Biochemist: The target is an MTTase N-terminal domain-containing protein from a Gemmatimonadota bacterium: MRPDVMRDVAVVQYEFEAVGAPDGPHIALVTLGCDKNTVDSERILASSVGHGARVSSDVRRADVLIVNTCGFIQDAKEQSIETILDACDLKARGQLSAVVAVGCLVQRYKTELEHEIPEVDFLHGID

The starting minibinder is: PREFERLLEQMEEYLKEVGLEDEEAMEAFRRMAENSRISPSILRLIFFIYLPLNGIPAPKSLASQ

This is the structural model for those sequences.
Amino acid sequence: MRPDVMRDVAVVQYEFEAVGAPDGPHIALVTLGCDKNTVDSERILASSVGHGARVSSDVRRADVLIVNTCGFIQDAKEQSIETILDACDLKARGQLSAVVAVGCLVQRYKTELEHEIPEVDFLHGID
Amino acid sequence: PREFERLLEQMEEYLKEVGLEDEEAMEAFRRMAENSRISPSILRLIFFIYLPLNGIPAPKSLASQ
């Protein structure tokens, strides 16, 4: 069972209202860490909406969770790992169809993440 | 099943056309296609997200559709 407080799931640092097709696949996009990650998150948002998805920061209603990870500072690294693990728990309970992690944490630690968290469906590093 | 095979072929052909041959990514896409919780539409969306992260503009649709 998930804890009652949202502290155990990394809260989206940049909350936003849902955009895109109301009846398309739901993508939740969680951007962690610093302002530098917002550029890649904007690219993800634009491509998703342009291809018929609904994108929001609401993990509880999503089909796919995309975590844009940060390995720049220790707290963001720990938060990124916790967010991925919590997403995998949601997937195991049947709420999410897919878990995707991208970003600089993945760039640095892809092999370790594949070994330790094999439940992640797609890992892609970003410089 | 036949829809996934066609999609994977289109994805791989597109990567060759744009010069981004990424076998690790294609292996991941093939594994996702075997996952009963991932639909062809979701796999296609993940591919279209992956492309811009590599500096390749995502097309409106894959060729030969």

All structures and binding effects here are computed, and none has been tested experimentally.

True or false: the binder substitutions E24S and P52F would boost affinity.

Structural biologist: True, predicted affinity goes up. Binder P52 only grazes target R43 and S47, whereas the larger F52 rests against both and reaches I44, plausibly burying more surface. Binder S24 replaces a salt bridge to target K110 with a hydrogen bond. Neither substitution is isolated, and both enter the working design.

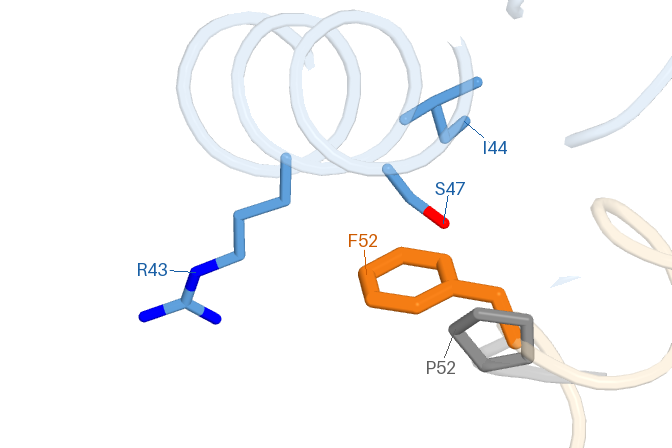
P52F beside target R43, I44 and S47, with the old side chain gray, the new one orange and target residues blue. These views use one predicted model apiece and draw its polar contacts as dashes; a bond that most other predictions lack is treated as absent in the text.

Biochemist: Do P1S, Q10L, S41A and L45Q hurt binding?

Structural biologist: No, they are predicted to help. Binder Q45 gives up leucine's contact with target I27 but keeps P25 and A53, and its amide hydrogen-bonds to the target's H51 backbone. Binder A41 settles against target P25, while positions 1 and 10 make no lasting contact. The new interactions may explain the gain, and all four substitutions join the working design.

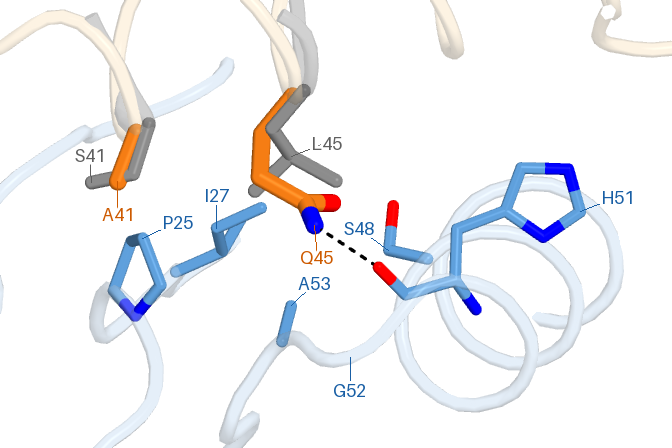
L45Q and S41A near target P25, I27, H51 and A53.

Biochemist: Is the version with A28S and I56L a better binder than the working design?

Structural biologist: No, they're on par in the predictions. Serine at binder position 28 touches target F122 as alanine does, and neither side chain at 56 engages the target. Neither substitution is kept.

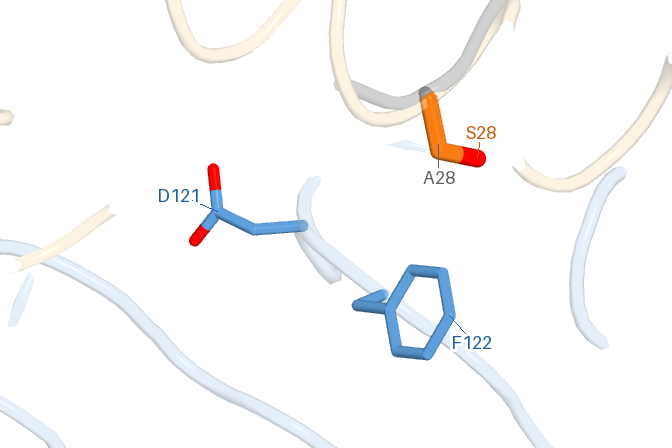
A28S beside target D121 and F122.

Biochemist: Do S24N, A41G, I46R and Y50A weaken the interaction?

Structural biologist: Yes, the predicted interaction is far weaker, with no reliable bound arrangement. In the working design, binder I46 lies against target V100 and F122, and Y50 against F122 and H124. Burying a charge and removing a ring there could both be costly, but this step cannot separate the four effects. We drop them.

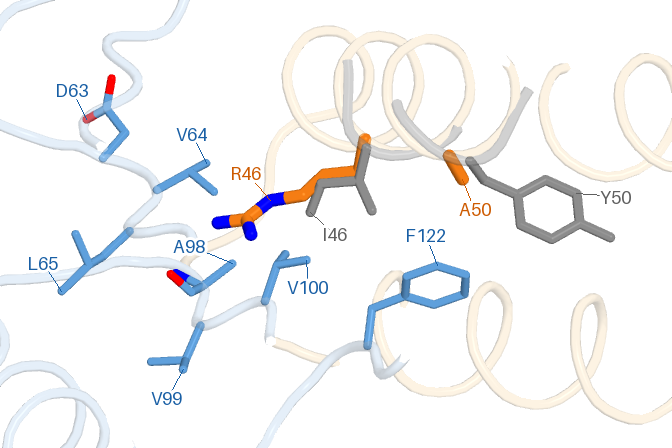
I46R and Y50A, overlaid on the earlier design's pose, near target V64, V100 and F122.

Biochemist: What consequence do A28I, F29L, M32Q and I42F have?

Structural biologist: Modeled binding becomes much weaker, and the binder's placement is uncertain. Binder A28, F29 and M32 all normally meet target F122, while I42 fits against target P25, D63 and V64. Reshaping both patches at once may spoil the fit, so the working design stays.

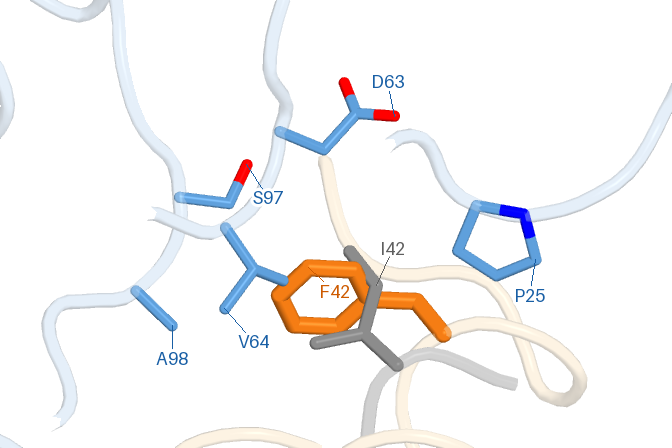
I42F near target P25, D63 and V64.

Biochemist: What is the expected affinity change for S24E, Q45P, F48L and L62I?

Structural biologist: A predicted decrease, so they are discarded. Binder P45 loses the hydrogen bond to target H51, and proline may distort the third helix, where A41 and I42 lose touch with target P25. Binder E24 restores the salt bridge to target K110 but sits near the like-charged E114. Binder L48 still meets target H51, and position 62 stays clear.

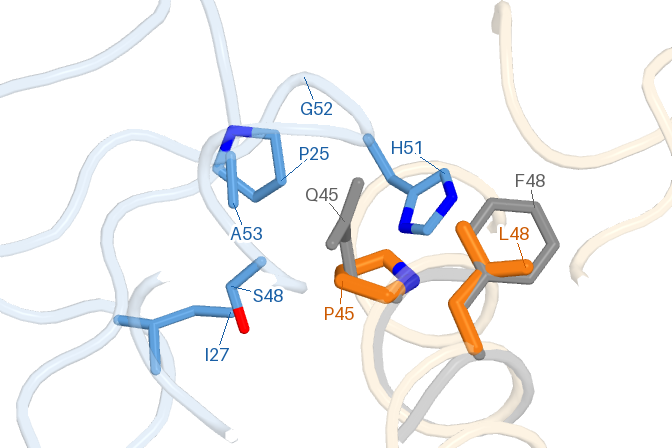
Q45P and F48L near target P25, I27 and H51.

Biochemist: True or false: E27R and I56L would raise affinity.

Structural biologist: False; predicted affinity stays level. Neither binder position holds a contact with the target before or after, which may be why even a charge reversal passes unnoticed. The working design is unchanged.

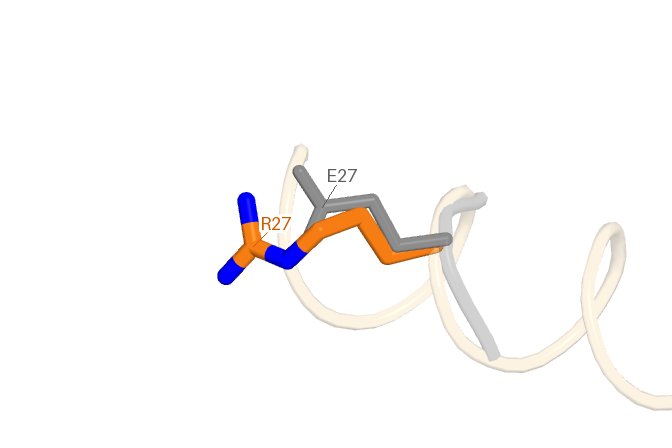
E27R, with no target residue close enough to draw.

Biochemist: Do R2P and P40S harm binding?

Structural biologist: No, they're essentially neutral in the model and aren't adopted. Neither position engages the target. Binder R37 loses its hydrogen bond to the target's K91 backbone, apparently at little cost.

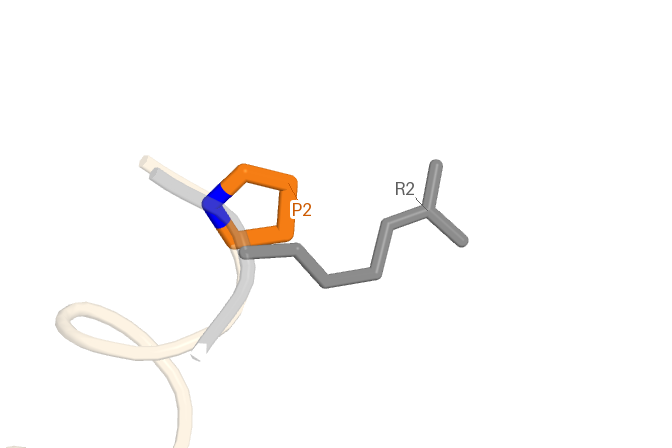
R2P, with no target residue nearby.

Biochemist: Does the variant with A28S and A63I bind better than the working design?

Structural biologist: No, the predictions put them level. Binder S28 again keeps contact with target F122. I63, in the binder's tail, adds a contact with target H51 without evident benefit, so we leave both out.

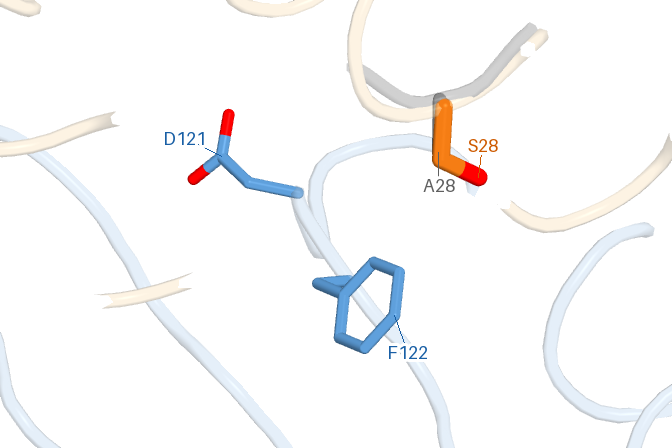
A28S next to target D121 and F122.

Biochemist: Do E5R and L20V loosen the interaction?

Structural biologist: No, the modeled interaction is essentially unaffected. Neither site has a steady partner on the target, although binder R37 gains contact with target G94. We keep the working design.

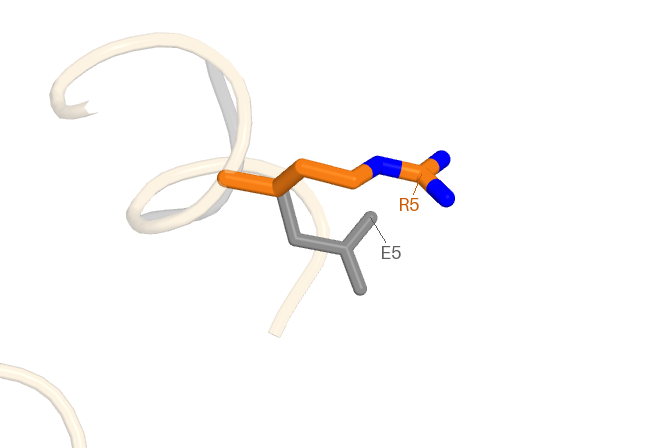
E5R, with no target residue within drawing range.

Biochemist: What do F29H and A41R do to binding?

Structural biologist: Predicted binding is unchanged, and neither is retained. Binder H29 still lies against target F122, suggesting that another ring can serve. Binder R41 keeps contact with target P25 and hydrogen-bonds to the D23 backbone, while binder R37 loses its bond to target K91.

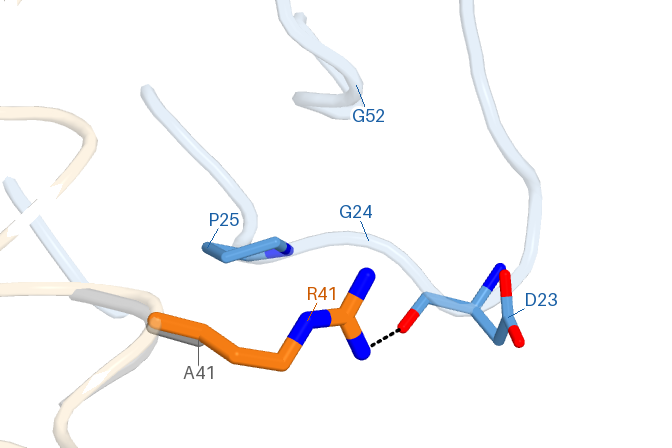
A41R near target D23, G24 and P25.

Biochemist: What affinity change is expected from Q45F and L53R?

Structural biologist: A computed decrease. Binder R53 gains a salt bridge to target D40 and a hydrogen bond to the G125 backbone, but abandons leucine's contacts with target I44, V102 and I126. Binder F45 reaches target I27, S48 and I66 but loses P25 and the H51 bond. The new interactions seemingly don't repay those losses, so both substitutions are dropped.

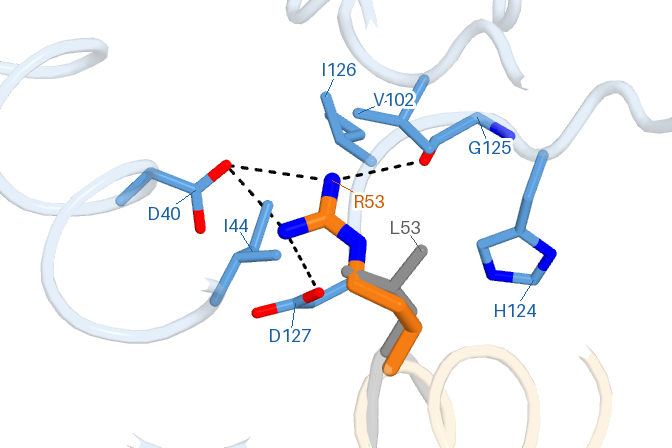
L53R among target D40, I44, V102, H124, G125 and I126.

Biochemist: True or false: I42R and Q45I would improve affinity.

Structural biologist: False; predicted affinity falls sharply, and no dependable complex emerges. Arginine puts a long, charged chain where binder I42 meets target P25, D63 and V64, and isoleucine cannot make Q45's hydrogen bond. Either could contribute, and neither is kept.

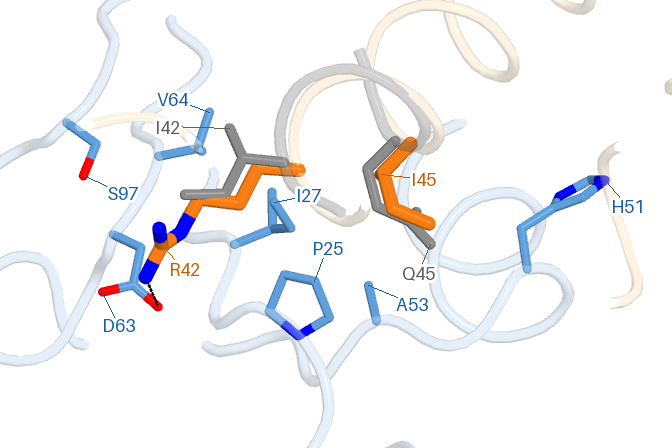
Q45I and I42R near target P25, H51, D63 and V64.

Biochemist: Would F29R, R37Q, Q45L and F48Y hurt binding?

Structural biologist: Yes, modeled binding suffers badly, so they are set aside. Binder R29 leaves target F122, as do binder A25 and M32, suggesting that the second helix loses its seat. Binder Q37 loses target K91, L45 lacks the bond to target H51, and Y48 still touches that histidine. The starting design also has L45, so I suspect R29 more, though it isn't isolated.

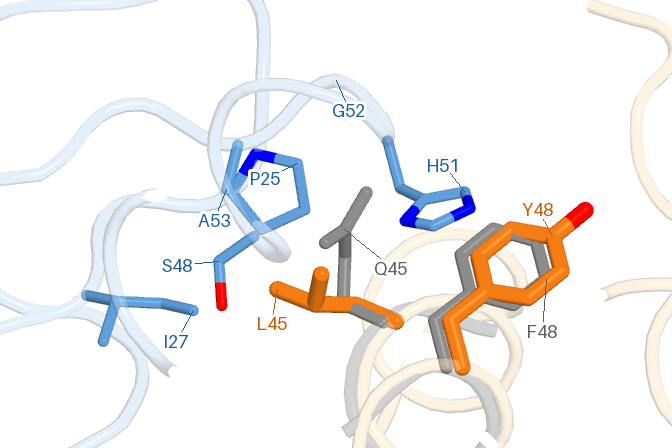
Q45L and F48Y near target P25, I27, H51 and A53.

Biochemist: Is the version with A25K and I49R a better binder than the working design?

Structural biologist: No, it's predicted to be far poorer, and we discard it. Binder K25 still touches target F122 but brings positive charge near target K110. Binder R49 hydrogen-bonds to target S47 and S48, yet loses isoleucine's contact with target I44 and places a charge beside nonpolar I66. Repulsion and charge burial are both plausible causes.

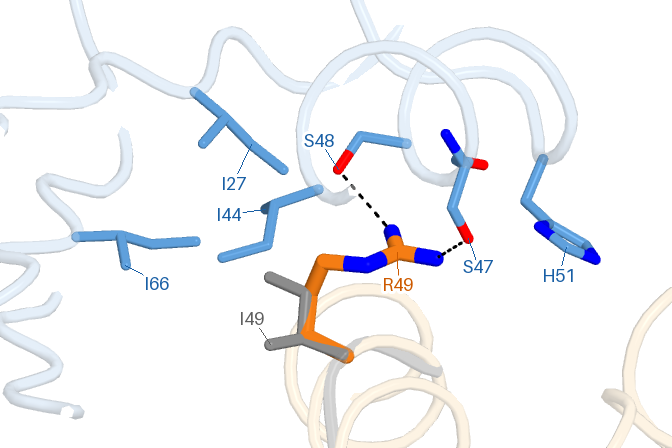
I49R among target I44, S47, S48 and I66.

Biochemist: Do A41L and F48L weaken the interaction?

Structural biologist: No, the prediction hardly moves, and the working design stands. Binder L48 keeps contact with target H51, so a ring seems unnecessary there. Binder L41 only brushes target P25. Some neighboring contacts fade, while binder R44 gains a hydrogen bond to the target's H51 backbone.

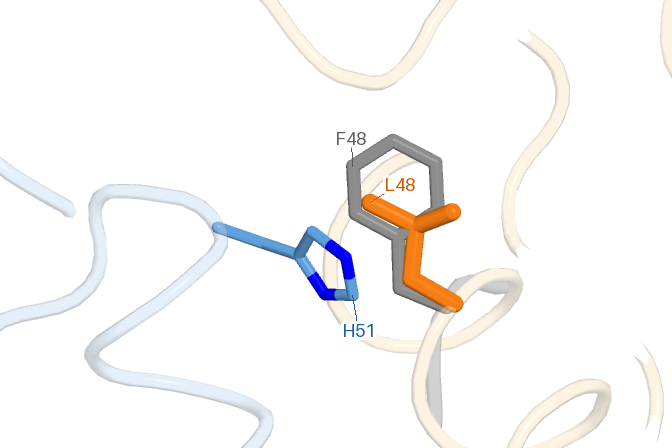
F48L beside target H51.

Biochemist: What consequence do R37K and Q65E have?

Structural biologist: None to speak of in predicted binding, so neither is adopted. Binder K37 loses target K91 but keeps its backbone hydrogen bond to target S97, which needs no particular side chain. Binder E65 gives up only faint contact with target H51 and G52.

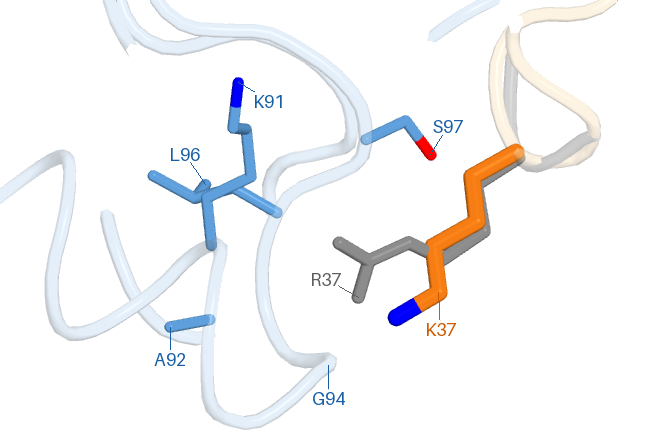
R37K near target K91, G94 and S97.

Biochemist: Which design comes out best overall?

Structural biologist: The one from the second step, carrying P1S, Q10L, E24S, S41A, L45Q and P52F. It has a confidently modeled interface and is predicted to bind better than the start: SREFERLLELMEEYLKEVGLEDESAMEAFRRMAENSRISPAILRQIFFIYLFLNGIPAPKSLASQ

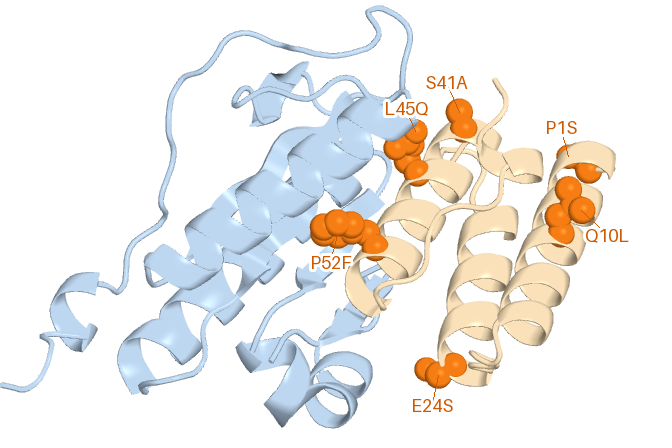
The final complex, with the target pale blue, the binder pale orange and side chains that differ from the start as orange spheres.

Biochemist: What does this target want from a binder?

Structural biologist: The predictions favor a largely nonpolar face with polar contacts at its edges, though grouped substitutions make each position's role an inference. On the binder's second helix, A25, A28, F29 and M32 gather around target F122, with serine tolerated at 28 and histidine at 29.

On the third helix, the models favor hydrophobic I42, I46, I49 and L53 against the target's V64, V100, I66, I44 and V102, with aromatic Y50 beside target F122 and H124 and F52 beside target R43, I44 and S47. Binder Q45 and N54 supply hydrogen bonds to target H51 and H124. Positions 37, 41 and 48 allow some variety.

The predictions argue against proline at binder position 45, lysine at 25, and arginine at 29, 42, 46, 49 or 53, even where it offers new polar bonds.